The target was aminoglycoside-2''-adenylyltransferase.

Target sequence: MDGSSVLRVLAVLQAADVEVWIGGGWGVDALVGRRTRAHRDLDLMHKAEQEPRVVAALRASGFVVTLDERPVRFVMADDAGVELDLHPLVFAEDGSAVQAADASGGRFEYPADCFVTGSIEQARVPCLSAAQQVYFHQGYEPAGRDLHDMALLRDEFGVATHF

Starting binder sequence: EDLYDFIMRQVRRYPRKRRYLARRLRELGRYPDADNLTDEQLRELAQDYYDLVIEARANGEEPPFPLNFPGR

Predicted starting complex, target first:
Amino acid sequence: MDGSSVLRVLAVLQAADVEVWIGGGWGVDALVGRRTRAHRDLDLMHKAEQEPRVVAALRASGFVVTLDERPVRFVMADDAGVELDLHPLVFAEDGSAVQAADASGGRFEYPADCFVTGSIEQARVPCLSAAQQVYFHQGYEPAGRDLHDMALLRDEFGVATHF
Amino acid sequence: EDLYDFIMRQVRRYPRKRRYLARRLRELGRYPDADNLTDEQLRELAQDYYDLVIEARANGEEPPFPLNFPGR
């Protein structure tokens, strides 16, 4: 998928008055401010309380659920093969959030300061911080794309990484 | 669905999580190689990690290594 597809999806969600943040590979490119590699899918974090509106807006744009691993995550895809990996977050009053990490009380933690702004094709976009990206890059064997993304974060932001 | 079924789905569906888990449990003296696990060996892998998670949580602790991060 290309950057114009990312911006189109964000526009659909913005028009539906829901908040999302870009994670994953597109989120790393948003932090560095340029497209550094090809991306197959788009990782989005959304507010759990807004999820019915998120799903309704995406369905109206031709997306259907193709994988359901809730409460952790789910995938919606359209007929053009655009895949959206959706991550529901429960926010606290201080602006921090948690995501279910399994079906039985495992949690991913989102500090309030991990919700930042990056850029895709010169548009400002909401995304996750470099530290939060590093937090999510562990617990699996890295592919070449993961090593690429972590090298970018080390070089651009001076952060330590797990691989 | 329960925690075991979640873990089993992760290790069955995601080869990179399966290889990571097998390597980490091998560091604890268990599995030699994750590339060609039988169904029985896969169930044993999932059970071993499940037991570690349950034991850690019963003690108010985190598991010794994460599996549930979003590697695909």

All structures here were computed rather than measured, so every effect on binding is a prediction.

## Candidate 1

F6L+R9K+R16L+R72T was applied to the starting binder, the initial reference. On the target, the phenylalanine had touched Val72, Ala101 and Asp102, while the arginines had paired, in order, with Glu69, Asp146 and the Asp41/Asp43/Asp85 cluster. This candidate was expected to be a much weaker binder. It could not be placed reliably, perhaps because an acidic surface had lost positive partners.

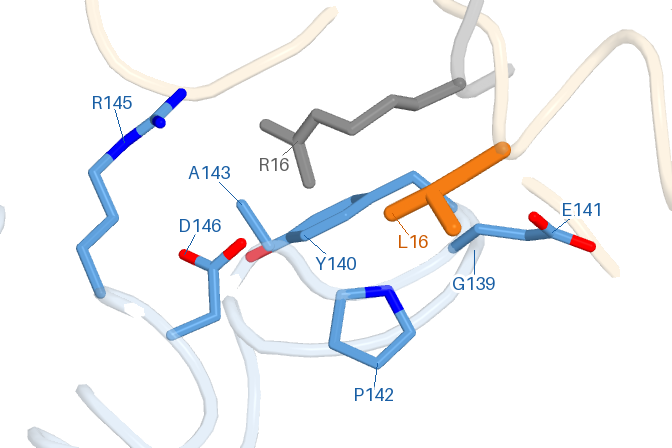
R16L overlaid on the earlier pose near target Glu141 and Asp146, with the old side chain gray, the new orange and target residues blue. Each close-up shows one of several predicted models, with close polar atoms joined by dashes; only those that persist from model to model count as bonds in the text.

## Candidate 2

In Q10E+Y14L+R16I+N68D, binder Gln10 and Tyr14 had contacted target Glu69, the arginine had hydrogen-bonded to target Glu141, and the asparagine had met target Phe108. A much weaker binder was predicted, with no dependable pose. Adding two acids while removing an arginine probably suited this acidic site poorly.

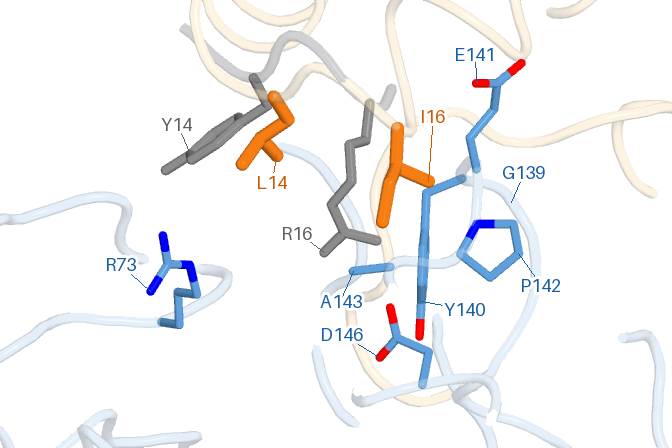
R16I+Y14L overlaid on the earlier pose near target Arg73 and Glu141.

## Candidate 3

D2L+R57N replaced an aspartate that grazed target Ala103 and Ser104, and a helix 3 arginine that bonded to target Asp102 and the Ser104 backbone. The result was expected to be a weaker binder. Its placement was uncertain, but a short, neutral asparagine could not have preserved the salt bridge.

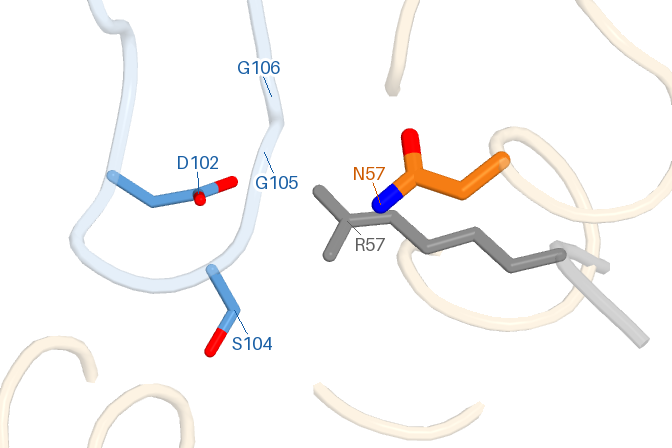
R57N beside target Asp102 and Ser104.

## Candidate 4

Q10R+R13Y altered helix 1, where the glutamine had brushed target Glu69 and the arginine had formed a salt bridge with it. The prediction was a weaker binder. Net charge was preserved, and without a trustworthy pose the cause remained unclear.

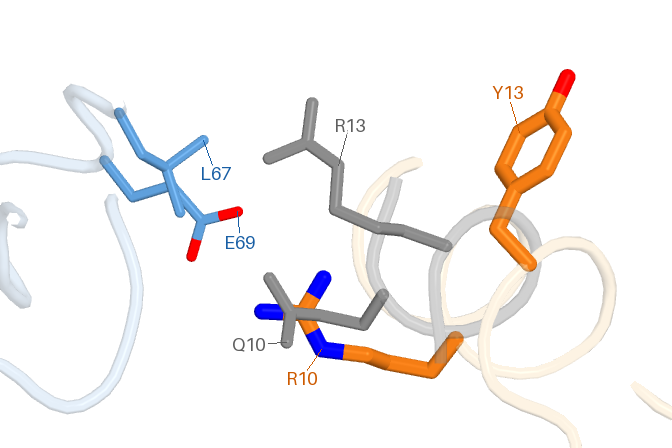
Q10R+R13Y near target Leu67 and Glu69.

## Candidate 5

F6K+F69V removed two rings, one on helix 1 against target Val72, Ala101 and Asp102, the other in the C-terminal loop against target Phe108. This candidate was expected to bind more weakly than the reference. No clear pose emerged, though lost hydrophobic packing was a plausible cause.

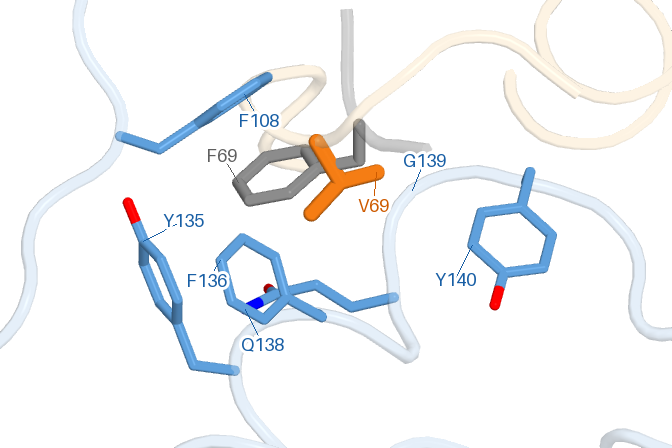
F69V near target Phe108 and Phe136.

## Candidate 6

Of the positions in L25F+E27D+E62Q+P70F, only the binder's loop residue Pro70 had made steady contact, with target Phe136. The candidate was expected to be a stronger binder and became the reference, carrying all four edits forward.

Binder Phe70 reached target Gly24, Asp43, Phe136, His137 and Tyr140. Binder Gln62 skimmed target Arg107 and Glu109, while both helix 2 edits stayed off the interface. The larger ring probably filled space that proline had left empty, although P70F was never tested alone.

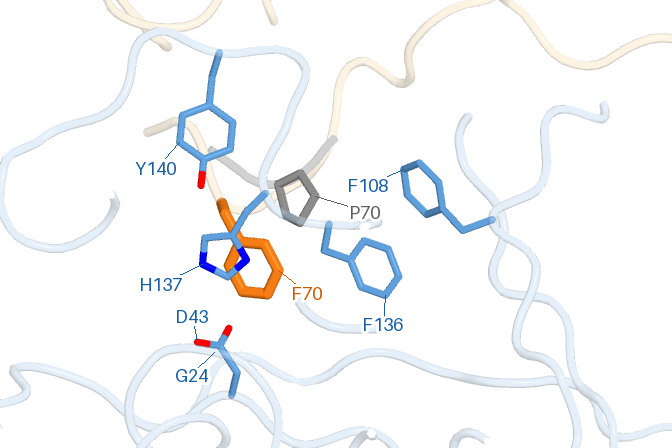
P70F among target Gly24, Asp43, Phe136, His137 and Tyr140.

## Candidate 7

D2I+F69M changed an aspartate that scarcely met target Ser104 and a ring now surrounded by target Met45, Arg73, His87, Gln99, Phe108 and Phe136. A much weaker binder was expected. The pose was unresolved, but flexible methionine may have been a poor substitute for a flat ring among aromatic neighbors.

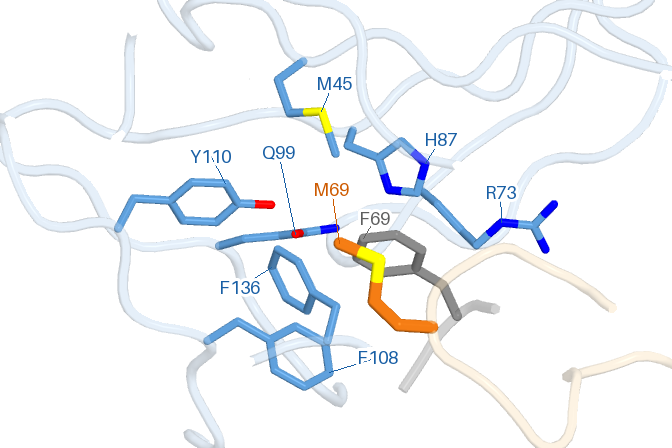
F69M among target Met45, His87, Phe108 and Phe136.

## Candidate 8

R16A+Q62M+F65Y+L67V removed the helix 2 arginine bonded to target Glu141 and Asp146. In the loop, binder Phe65 had rested on target Gly139, while the other two residues made only glancing contacts. The combination was predicted to be a far weaker binder.

Binder Met62 and Tyr65 both reached target Phe108, but the new alanine made no lasting contact, and binder Arg19 lost its salt bridge to target Glu141. New loop packing apparently could not offset a loosened helix 2.

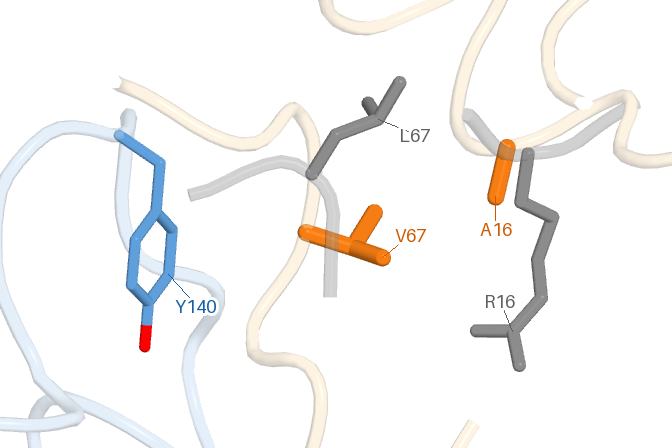
R16A+L67V near target Tyr140, with the old binder overlaid on the new pose.

## Candidate 9

R13N+R24H replaced a helix 1 arginine paired with target Glu69 and a helix 2 arginine with no steady partner. This candidate was expected to be a much stronger binder, and both edits passed into the new reference.

Neither new residue held a target contact, though binder Arg72 gained a hydrogen bond to target Tyr140. The local contacts did not explain so large a gain, but the lost salt bridge appeared dispensable.

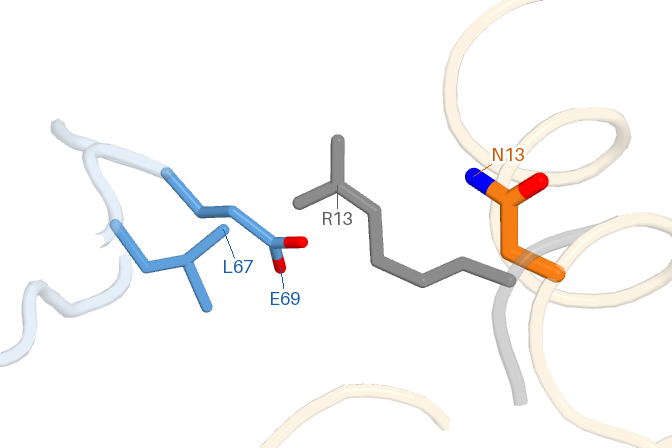
R13N near target Leu67 and Glu69.

## Candidate 10

In K17T+R19V+N68D+G71Y, the arginine had paired with target Glu141 and the asparagine had hydrogen-bonded to the target Ala101 backbone. Binder Lys17 and Gly71 had made only faint contact. The prediction was a much weaker binder, with no reliable placement. The shift toward negative charge may have contributed.

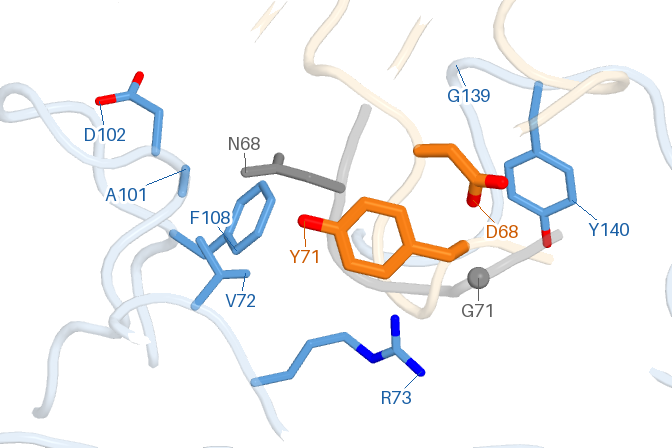
N68D+G71Y near target Arg73, Ala101 and Asp102.

## Candidate 11

R19K+G71Y again changed the arginine paired with target Glu141 and the loop glycine grazing target Arg73. The pair was expected to give a far weaker binder.

The tyrosine settled against target Phe136, His137 and Tyr140, but the pose shifted. The lysine hardly reached target Glu141, and binder Gln62 left target Glu109 and Tyr135. Either the shorter cation or the added bulk could have been responsible.

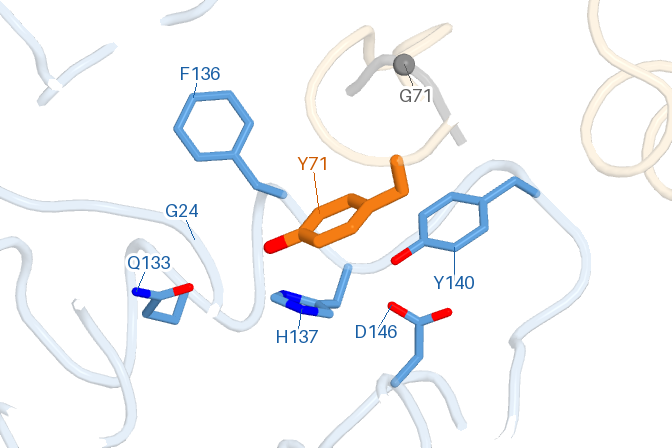
G71Y near target Phe136, His137 and Tyr140, with the old binder overlaid on the new pose.

## Candidate 12

Y20F+E61G+Q62N+N68F edited a helix 2 tyrosine lying on target Gly139 and Tyr140, a loop glutamate brushing target Glu109, and two amides bonded to the target backbone at Glu109 and Ala101. A much weaker binder was predicted.

Binder Phe20 kept its packing, and binder Phe68 met target His87, Phe108 and Phe136. However, binder Asn62 lacked the hydrogen bond, and neighboring Pro63 came away from target Phe108 and Tyr135. Losing that loop attachment probably outweighed the new packing.

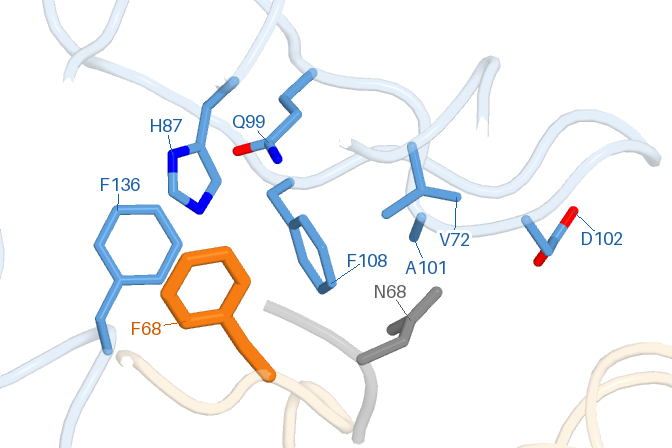
N68F near target His87, Phe108 and Phe136.

## Candidate 13

Before L3H+Q62K, the helix 1 leucine had contacted target Asp102 and Ser104, and the glutamine had held target Glu109 and Tyr135. This candidate was expected to be a much weaker binder.

The histidine kept the same neighbors and the lysine formed a salt bridge with target Glu109, but both positions lost their hydrogen bonds. Binder Arg9 and Pro63 also lost contacts, suggesting that a new charge pair could not replace the earlier fit.

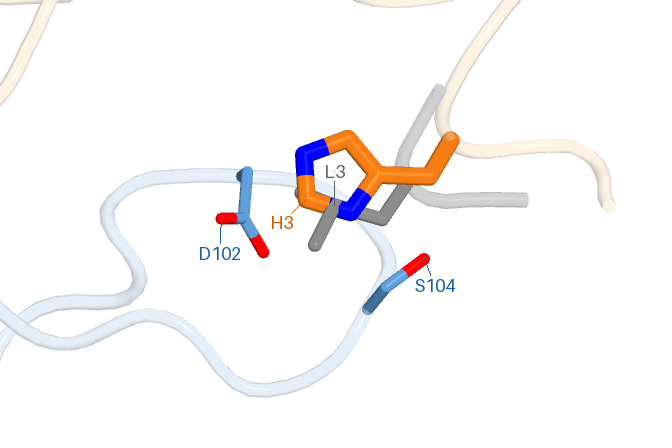
L3H beside target Asp102 and Ser104.

## Candidate 14

R16L+P66F replaced the arginine against target Glu141 and Ala143 and a loop proline nestled among target Phe108, Tyr135, Phe136 and Gln138. Modeling pointed to a far weaker binder and gave no firm pose. Losing either the charge or the proline's restraint on the loop could have explained it.

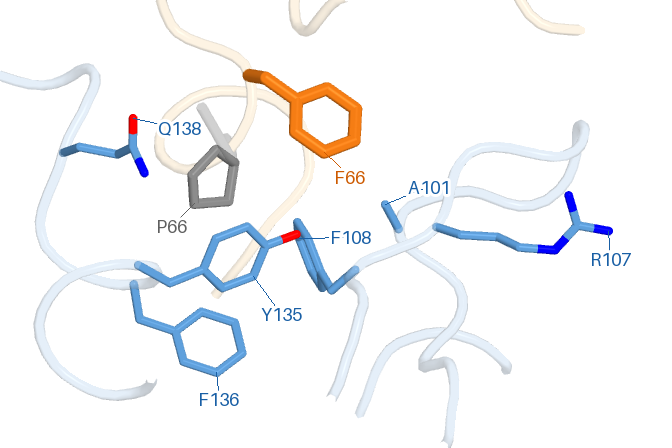
P66F near target Phe108, Tyr135, Phe136 and Gln138.

## Candidate 15

F65V+F70W changed two loop rings, the first on target Gln138 and Gly139, the second in the pocket bordered by target Gly24, His137 and Tyr140. The result was expected to be a much weaker binder.

The valine lost contact, the tryptophan moved toward target Met45, His87 and Leu128, and binder Gln62 lost its hold. One side chain may have been too small, the other too large, or both.

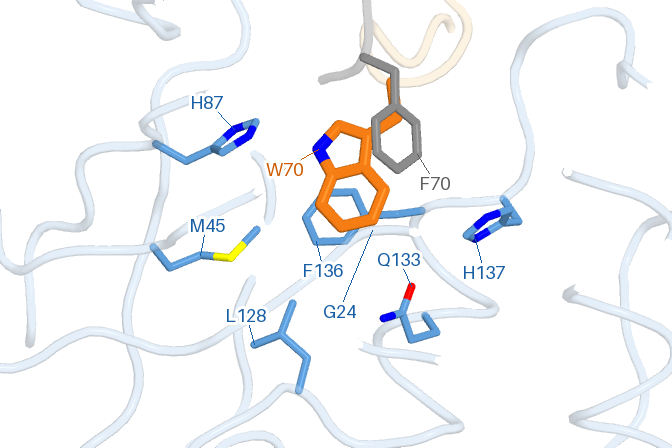
F70W among target Gly24, Met45, His87, Leu128 and Phe136.

## Candidate 16

Y14R+R19V+F69N+R72M altered residues that had engaged, respectively, the target's Glu69, Glu141, Phe108/Phe136 pocket and Tyr140/Asp146 pair. A far weaker binder was expected.

Binder Arg14 sat near the like charge of target Arg73, and both replaced arginines lost their salt bridges. Binder Asn69 found backbone hydrogen bonds but left target His87, Gln99 and Phe108. Poorer charge matching and packing probably both mattered.

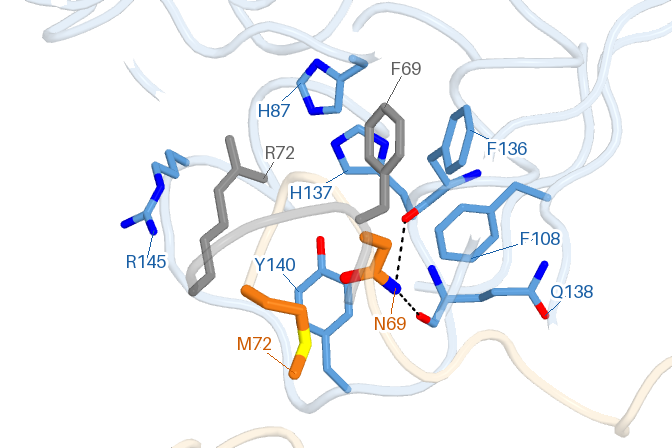
F69N+R72M near target Phe108, Phe136, Gln138 and Tyr140.

## Candidate 17

E61N+F65H changed the loop glutamate at the edge of target Glu109 and the ring covering target Gln138 and Gly139. This candidate was predicted to be a much weaker binder. It had no convincing pose, though the more polar histidine may have packed less well.

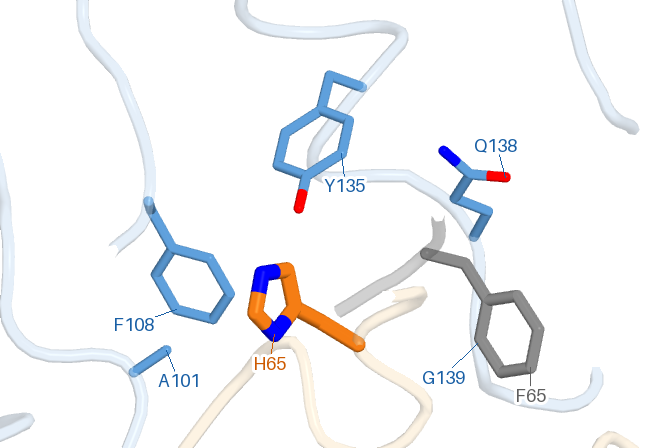
F65H overlaid on the earlier pose near target Gln138 and Gly139.

## Candidate 18

E61R+P66H+F69Q+R72K replaced that same glutamate, two loop residues against target Phe108 and Phe136, and the arginine bonded to target Tyr140 and Asp146. The expectation was a much weaker binder.

Binder His66 and Gln69 made new hydrogen bonds, and the lysine switched to target Asp41, Asp43 and Asp85. Binder Arg61 found no partner, and binder Gln62 lost its contacts. Polar replacements seemed to rearrange a loop better served by hydrophobic packing.

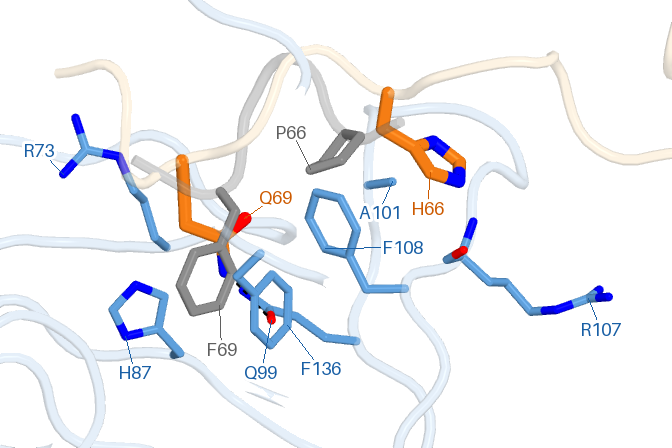
P66H+F69Q near target Gln99, Arg107, Phe108 and Phe136.

## What the predictions favored

Candidate 9 was the best design overall, carrying R13N+R24H+L25F+E27D+E62Q+P70F. Its interface was modeled confidently, and it was expected to be a much stronger binder than the start.

Final binder sequence: EDLYDFIMRQVRNYPRKRRYLARHFRDLGRYPDADNLTDEQLRELAQDYYDLVIEARANGEQPPFPLNFFGR

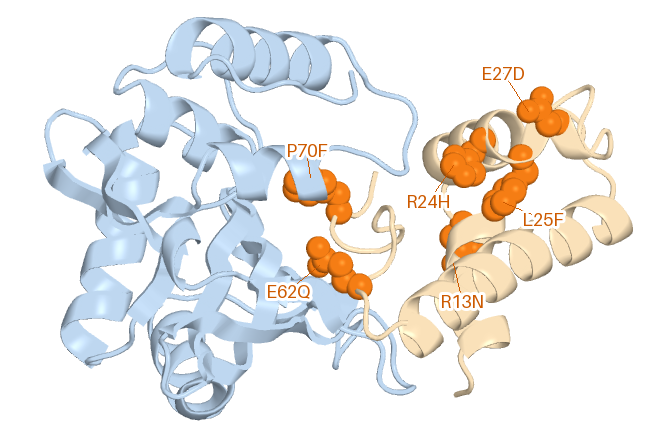
The final complex, with the target pale blue, the binder pale orange and side chains that differ from the start as orange spheres.

The predictions favored a hydrophobic binder loop around target Phe108 and Phe136, with proline at 66 and phenylalanine at 65, 69 and 70. The amides of binder Gln62 and Asn68 tied that loop to the target backbone. Binder Leu3, Phe6 and Tyr20 added packing from the helices.

Around this core, the favored design placed binder arginines 9, 19, 57 and 72 opposite target Glu69, Glu141, Asp102 and Asp146, respectively, and binder Arg16 along the target's Glu141 backbone.

Because edits always came in groups, these individual preferences remained inferences. Taken together, the predictions argued against stripping those arginines, making the loop rings smaller or more polar, and adding bulk that displaced binder Gln62 or Pro63, even when it brought new contacts.